# Editing a minibinder against a PRELI/MSF1 domain protein

The surface covered by this binder ran from a long helix of the target, across the face of a β-sheet, to a shorter helix and its neighboring loops. It mixed aromatic and aliphatic side chains with polar and charged ones. The target was a PRELI/MSF1 domain-containing protein from the fungal family Sclerotiniaceae, and the design was a 65-residue minibinder with two helices joined by a long loop.

Target sequence: MKVFSSDCKFDYSWEEVSTANWRKYCPWNEKSTHVIAVDTLSRHVDAETGILRTERLITCKQSAPKWLQSLMGGKDTSHVFETSYVDPVTKKVTMTSTNLTFSNIINVQETVVYKPLSANSTQFVQTAQITALCGGWQKVKNAVEDATVTAFSENARKGKEGFEAVLAMSRRVFSEEKMRQQQAATVV

Starting binder sequence: RKLSEEELIELEPDFKDFFNYFMKFFRNHFGFFDDDDDDLFSSPPLRRAFLKVFRVFVEELQDDN

Co-folded model of the target and the binder:
């Protein structure tokens, strides 16, 4: 088992970050066209804490090469199971994801947490536990786990840069709309 | 003998296909955003990491024979 961890701060409000992160899985998002279904399996509010727990199945279109399809059972889709917790008091959001596809070869358990640090800043923490389950030699298992940790590291670096660009664009759009609303109110 | 990175890539085009399939699965489900760039070998750290997986696999098969 190998562990990846990443912690970063965005100089954007929790509302800005959570809105942009939610749009990541929207069907009309051009960068998420591979997501073909998001199914809510359960939703429950804890009566004592008010914490909202949601379970979702995320389905992506992903066709394997023909030579690999027999090993994968002929699937042209892949599945991840996600559990989320939204704490209404702290605004802390916790999302835990695990792969259902490839689960006999590799298990990835990812946890993403974001919460407000201040009115205009948000903490974002990503952790992942990677366990190679393929039989055979320990060196092969270690190499697969190390390569997956490297993939998480490269994705975190590129993802942070891209997400900051999305946040900057979203803030500009909100500022332009607020100016139009203020101008309309002034005219009235 | 120890194969070079170029020799490993040319020896198993099917490994390159597996690598691209696996990395696309990972990006689709665990990334902050999706990058539809199909050339995953453009990242030197990723290329080195997964070629090491392939090299270890080939070398273990040779030792079992």
């Amino acid at each position: 088992m190998k562990v990846f961890s990443s912690d970063c701060k965005f100089d954007y409000s929790w509302e800005e970050v959570s809105t942009a992160n939610w749009r990541k899985y929207c069907p009309w998002n051009e960068k998420s066209t591979h997501v073909i279904a998001v199914d809510t399996l359960s939703r429950h509010v804890d009566a004592e804490t008010g914490i909202l727990r949601t379970e979702r199945l995320i389905t992506c279109k992903q066709s394997a090469p023909k030579w690999l399809q027999s090993l994968m059972g002929g699937k042209d889709t892949s599945h991840v199971f996600e559990t989320s917790y939204v704490d209404p008091v702290t605004k802390k959001v916790t999302m835990t994801s695990t792969n259902l596809t490839f689960s006999n070869i590799i298990n990835v358990q990812e946890t993403v947490v974001y919460k407000p640090l201040s009115a205009n800043s948000t903490q974002f923490v990503q952790t992942a536990q990677i366990t190679a389950l393929c039989g055979g030699w320990q060196k092969v298992k270690n190499a697969v786990e190390d390569a997956t940790v490297t993939a998480f590291s490269e994705n975190a670096r590129k993802g942070k840069e891209g997400f900051e660009a999305v946040l900057a664009m979203s803030r500009r759009v909100f500022s332009e709309e607020k100016m139009r609303q203020q101008q309309a109110a002034t005219v009235v | 003998r120890k194969l070079s990175e170029e020799e490993l890539i040319e020896l198993e085009p099917d490994f390159k296909d597996f690598f691209n399939y696996f990395m696309k699965f990972f990006r689709n489900h665990f990334g902050f955003f999706d990058d539809d760039d199909d050339d995953l070998f453009s990242s030197p750290p990723l290329r080195r990491a997964f070629l090491k997986v392939f090299r270890v696999f080939v070398e273990e098969l040779q030792d079992d024979n």

All structures and binding changes here were computed, not measured, and reflect how a structure prediction model judged each variant's interface. Each candidate was made by editing the running best and was then compared with it.

## Candidate 1: L46A

The sequence containing L46A was predicted to bind the target more loosely. Leu46, in the binder's second helix, had rested against Thr150, Ala151 and Glu154 on the target's long helix. With alanine there, the binder could not be placed reliably, so the new contacts were unknown. A lone methyl group was probably too small to fill the space between the helices. The starting design remained the running best.

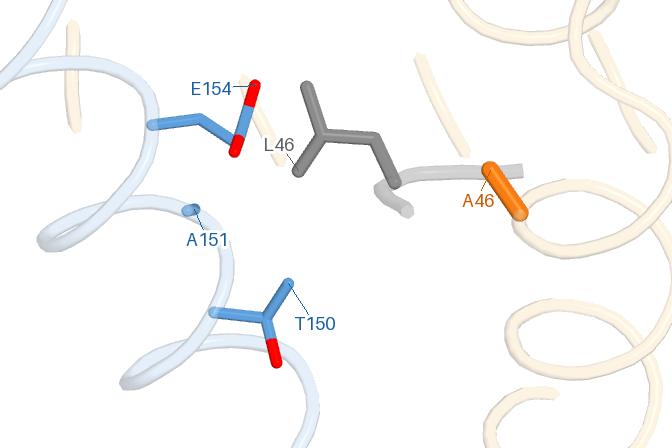
L46A overlaid on the earlier design's pose, with the old side chain in gray, the new one in orange, and target Thr150, Ala151 and Glu154 in blue. Throughout, dashed lines are the polar contacts of just the one model drawn; the text goes by what most predictions agree on, which may be fewer bonds.

## Candidate 2: F50L

In the F50L variant, the binder's modelled hold on the target was essentially unchanged. Phe50, a turn further along the second helix, had no consistent partner on the target, and leucine only grazed target Ala147. Exchanging hydrophobic side chains with so little interface contact seemed to matter little, and the edit was not kept.

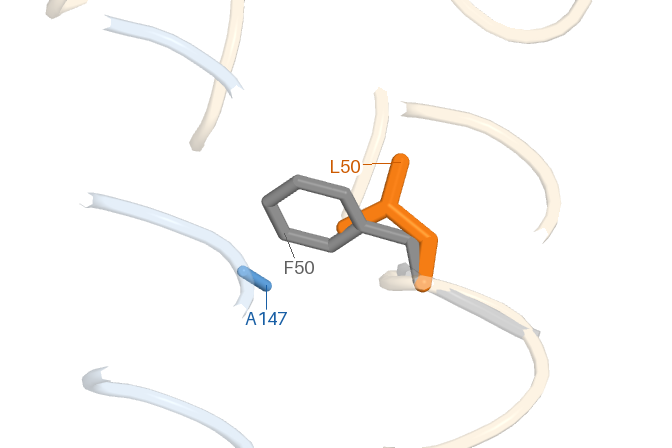
F50L shown with target Ala147.

## Candidate 3: L46F

With L46F in place, the binder underperformed the running best in the prediction. As with alanine, no dependable bound arrangement emerged. Phenylalanine is hydrophobic, but its broad, rigid ring may not have fitted where leucine met target Thr150, Ala151 and Glu154. Leu46 stayed.

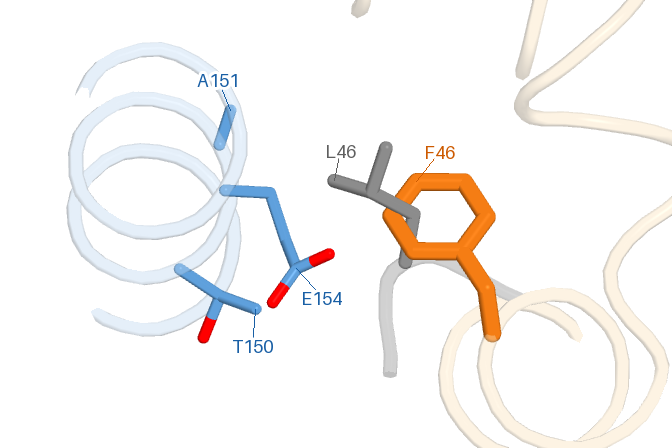
L46F overlaid on the earlier design's pose beside target Thr150, Ala151 and Glu154.

## Candidate 4: F22L

The F22L variant was predicted to leave the binder far better able to bind the target. Phe22, in the binder's first helix, had leaned on target Phe102 and Ile106, whereas leucine only brushed them. The gains appeared elsewhere: binder Phe19 reached target Ala147, and binder Glu60 met target Val140. A smaller, still hydrophobic side chain may have let both helices settle more comfortably. This candidate became the running best.

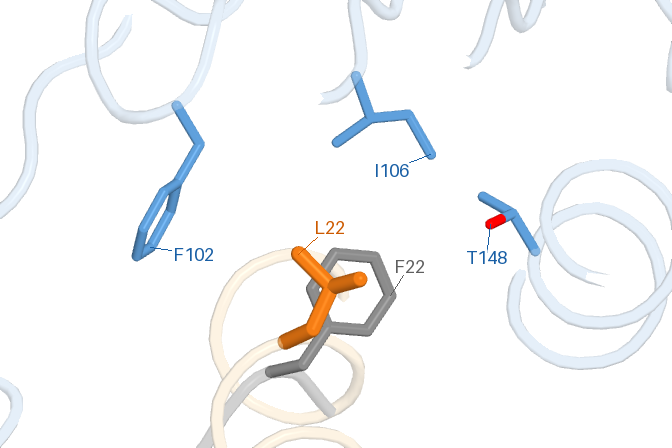
F22L shown with target Phe102, Ile106 and Thr148.

## Candidate 5: H29Y

Swapping in H29Y gave a weaker predicted binder. His29, at the end of the first helix, had nestled among target Cys60, Ser78, His79 and Val80, hydrogen bonding to both the backbone and side chain of Ser78. Tyrosine instead contacted target Ile58, Val80 and Ser97, with a hydrogen bond to Ser97. Nearby, binder Phe26 lost target Thr148 and Phe152. The compact imidazole apparently suited this partly polar patch of sheet better than the longer phenol, and histidine was retained.

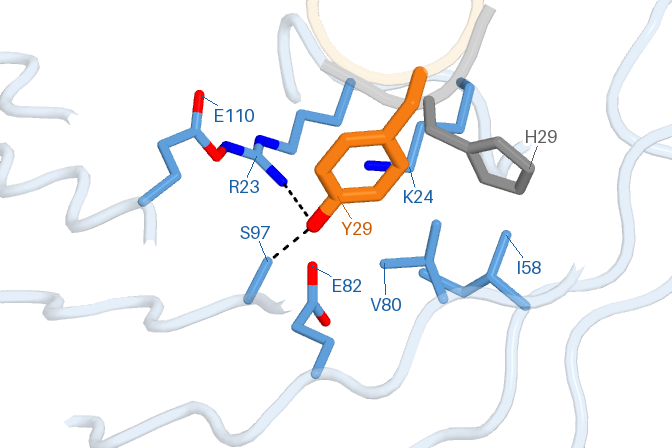
H29Y among target residues including Ile58, Val80 and Ser97.

## Candidate 6: D17F

The sequence containing D17F bound the target much more loosely in the model. Asp17, in the first helix, had touched target Pro65, and phenylalanine did the same, while binder His29 added a contact with target Ile58. These contacts did not explain so large a decline. The edit was discarded.

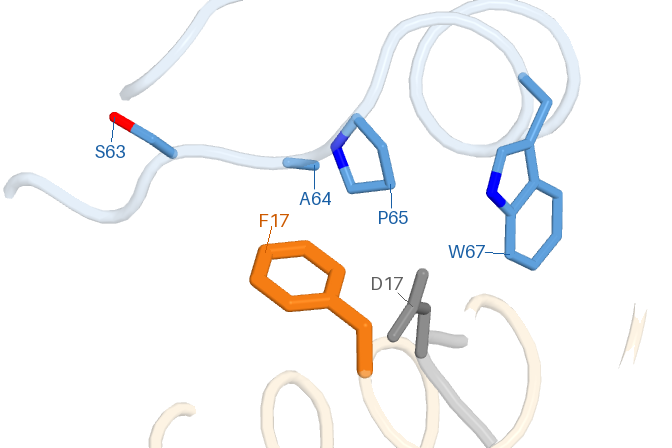
D17F shown with target Ser63, Ala64, Pro65 and Trp67.

## Candidate 7: F19L

In the F19L variant, the binder's computed hold on the target was weaker. Phe19 had extended from the first helix to target Ala147, but leucine made no lasting contact. Binder Phe26 also parted from target Phe152, binder Pro45 left target Glu154, and the salt bridge from binder Lys52 to target Asp146 disappeared. All these partners lay on the target's long helix, suggesting that the ring helped seat the binder there. Phe19 was kept.

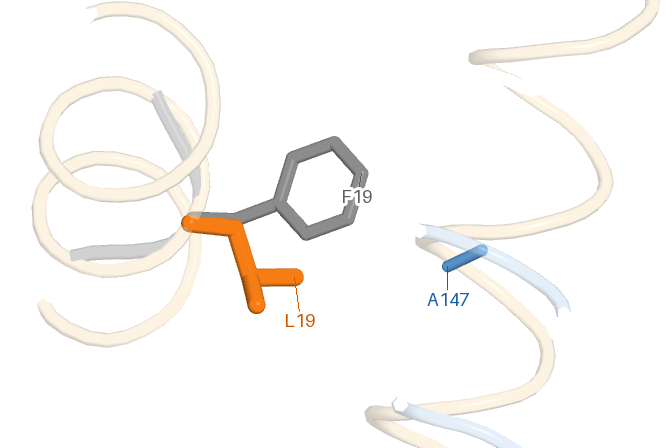
F19L shown with target Ala147.

## Candidate 8: F18E

With F18E in place, the binder's predicted binding fell far below that of the running best. Phe18, in the first helix, had lain against target Trp67 and Leu68, and the glutamate variant yielded no trustworthy complex. Pressing a carboxylate onto such nonpolar side chains would probably strip away its water with little compensation. The edit was dropped.

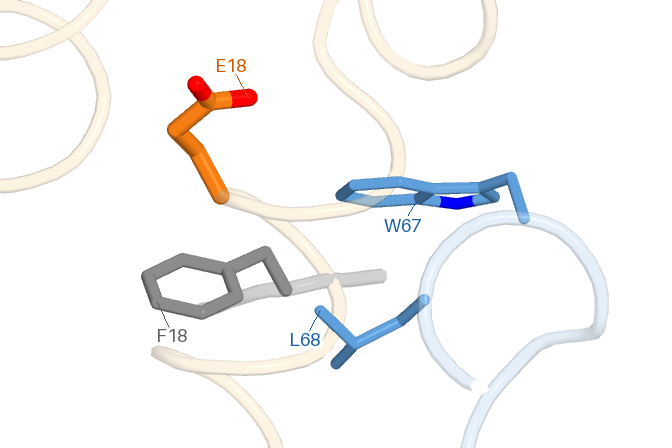
F18E overlaid on the earlier design's pose beside target Trp67 and Leu68.

## Candidate 9: Y21D

The Y21D variant was computed to leave the binder much less able to bind the target. Tyr21, in the first helix, had spread across the target loop from Gln62 to Pro65 and reached Leu68, Met72 and Phe102, with a backbone hydrogen bond to Gln62. Aspartate merely skimmed target Ser63 and Ala64, and binder Asp17, Phe25 and Phe26 lost contacts too. A short, charged side chain presumably could not replace the ring's broad surface. Tyr21 stayed.

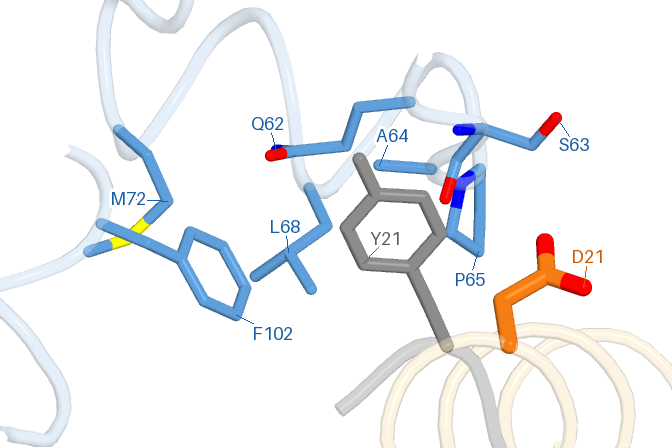
Y21D shown with target Gln62 through Pro65, Leu68, Met72 and Phe102.

## Candidate 10: L46T

Swapping in L46T left a weaker binder, according to the prediction. In the running best, Leu46 sat against target Thr150 and Ala151, whereas threonine made only glancing contact with Thr150 and Glu154. Gains elsewhere, including a hydrogen bond from binder Asp17 to target Trp67, did not compensate. Together with alanine and phenylalanine, this shorter, more polar replacement suggested that the site preferred leucine's particular reach and shape. The running best was unchanged.

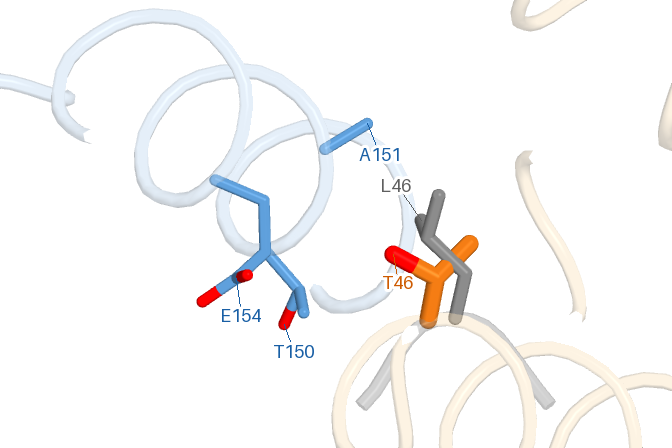
L46T shown with target Thr150, Ala151 and Glu154.

## Candidate 11: Y21S

The sequence containing Y21S was modelled as binding the target more loosely. Serine preserved the backbone hydrogen bond to target Gln62 but gave up all of tyrosine's packing. Since both small replacements fared worse, the ring's coverage was probably what mattered. Serine's milder penalty might have reflected its lack of charge or the surviving hydrogen bond. The edit was not carried forward.

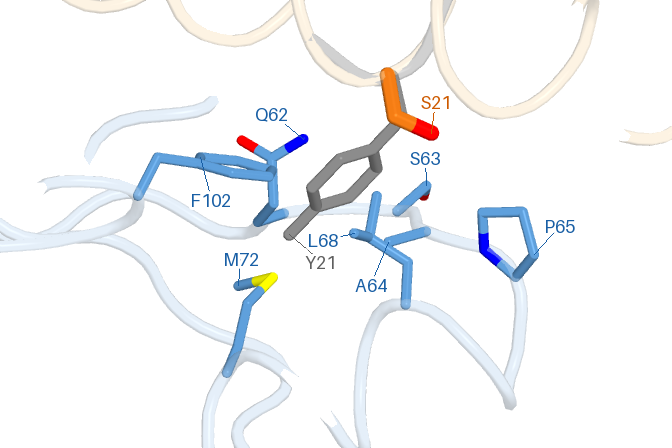
Y21S shown with target Gln62 through Pro65, Leu68, Met72 and Phe102.

## Candidate 12: F18Q

In the F18Q variant, the binder's predicted hold on the target was far weaker. Once again, replacing the ring that had met target Trp67 and Leu68 left the binder's placement uncertain. Glutamine resembles glutamate but is neutral, so charge alone could not account for both results. Loss of hydrophobic packing was the likelier shared cause, and Phe18 remained.

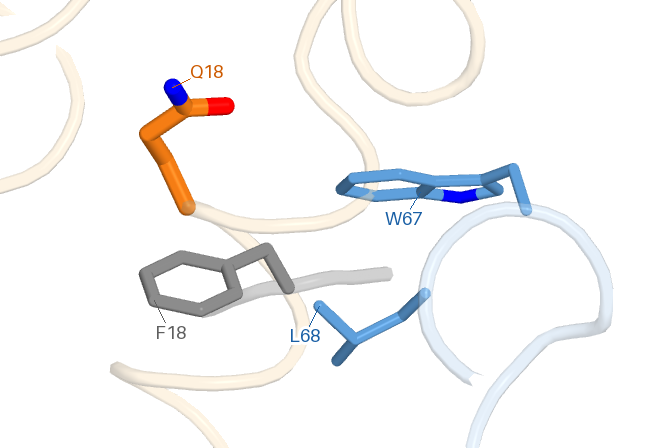
F18Q overlaid on the earlier design's pose beside target Trp67 and Leu68.

## Candidate 13: F33P

With F33P in place, the binder outperformed the running best in the model. Phe33, in the binder's loop, had contacted target Phe163, while proline lay lightly against target Tyr25, Lys31 and His34. Its neighbors in the binder gained more: Arg27 hydrogen bonded to target Asn155, the Gly31 backbone bonded to target Glu110, and Phe32 met target Phe10. Proline restricts backbone rotation and may have favored a loop shape that presented these residues well. F33P joined F22L in the running best.

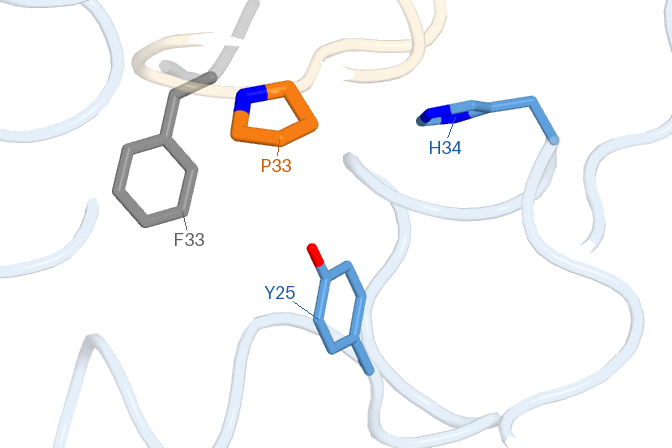
F33P beside target Tyr25 and His34, with the old binder overlaid on the new pose.

## Candidate 14: R27M

The R27M variant was predicted to leave the binder about as able to bind the target as before. Arg27, in the first helix, had hydrogen bonded to target Asn155 but sat near the similarly charged target Lys158. Methionine removed that pairing, lay against target Ala151 and Asn155, and made a backbone hydrogen bond with Asn155. Gains and losses, here and elsewhere, seemed to cancel, and Arg27 was retained.

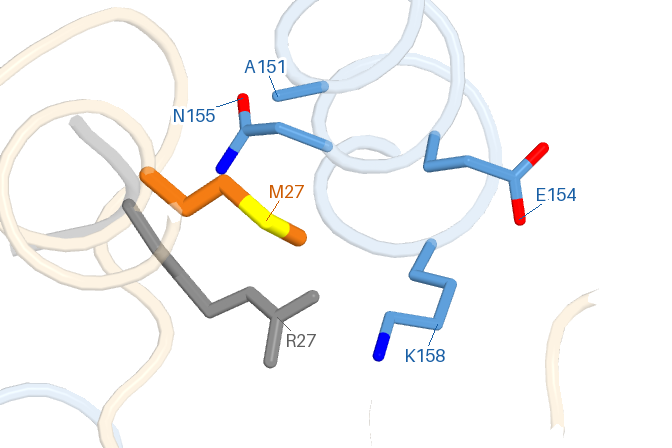
R27M shown with target Ala151, Glu154, Asn155 and Lys158.

## Candidate 15: D38L

Swapping in D38L produced a much weaker binder in the computation. Asp38, in the binder's loop, had formed a salt bridge with target Lys158, and with leucine no bound geometry could be trusted. Leucine cannot pair with a charge, so the edit may have removed a tether that held the loop in place. It was rejected.

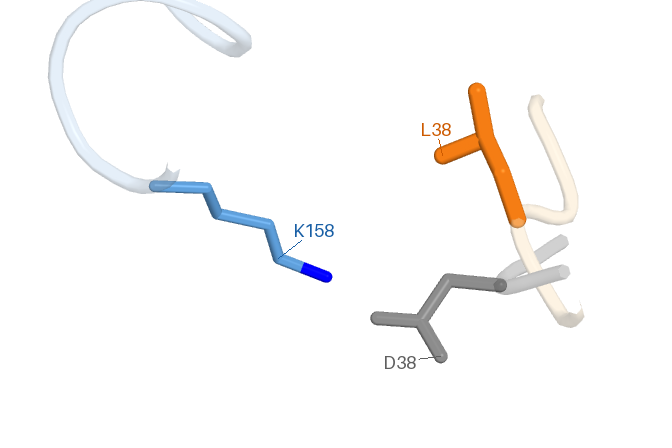
D38L shown with target Lys158.

## Candidate 16: D14K

The sequence containing D14K was predicted to bind the target more tightly. Both the old aspartate and the new lysine, in the first helix, contacted target Trp67. Lysine's long hydrocarbon stem and positive tip generally suit a tryptophan ring better than a carboxylate does, which may have helped. Other changes were mixed and left the cause unsettled: binder Phe18 traded target Trp67 for Ile105, for example, and binder Tyr21 lost target Met72. D14K was added to the running best.

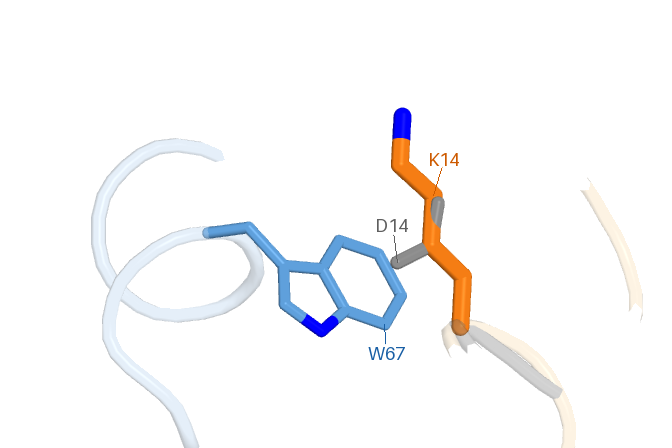
D14K shown with target Trp67.

## Candidate 17: D34I

With D34I in place, the binder roughly matched the running best in predicted binding. Asp34, in the loop, had only faint contact with target Lys31 and His34, whereas isoleucine settled against target Gly162, Phe163 and Val166. The contacts did not reveal why this added hydrophobic packing brought no clear benefit. The edit was left out.

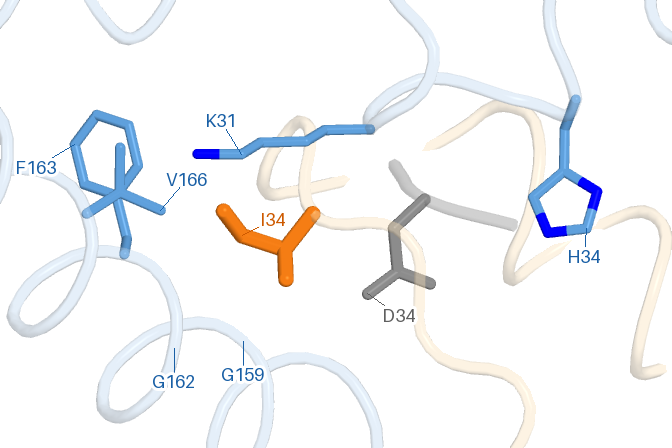
D34I among target residues including Lys31, His34, Gly162, Phe163 and Val166.

## The resulting design: D14K/F22L/F33P

The overall best design carried D14K/F22L/F33P. It was predicted to bind far better than the starting design, and its interface was modelled with confidence.

Final binder sequence: RKLSEEELIELEPKFKDFFNYLMKFFRNHFGFPDDDDDDLFSSPPLRRAFLKVFRVFVEELQDDN

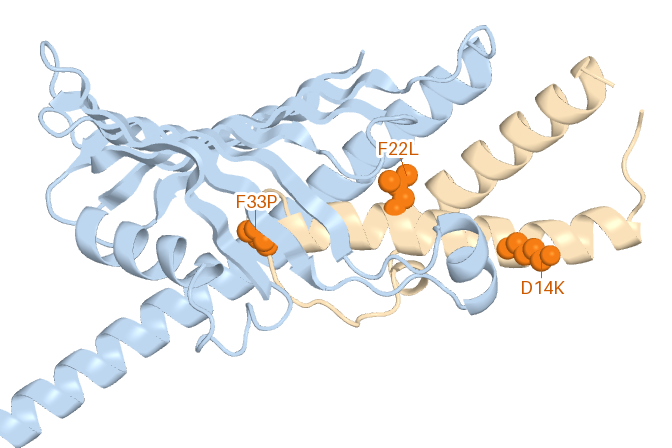
The whole final complex, with the target in pale blue, the binder in pale orange and the D14K/F22L/F33P side chains as orange spheres.

## What this target wanted from a binder

The predictions favored aromatic side chains at binder positions 18, 19 and 21, with Phe18 and Tyr21 covering the patch around target Leu68 and Phe102, and Phe19 reaching the long helix. Binder Phe25, Phe26, Phe30 and Phe32 also packed extensively, although no candidate tested them. Polar sites favored matched partners, namely binder His29 for target Ser78 and binder Asp38 for target Lys158.

Fit appeared to count for more than bulk. The predictions preferred leucine at binder positions 22 and 46, proline at 33 and lysine at 14, while positions 27, 34 and 50 tolerated the replacements tried. They argued against polar or charged substitutes for the rings at 18 and 21, leucine at 19, tyrosine at 29, smaller or bulkier residues at 46, and hydrophobic replacements for Asp17 or Asp38.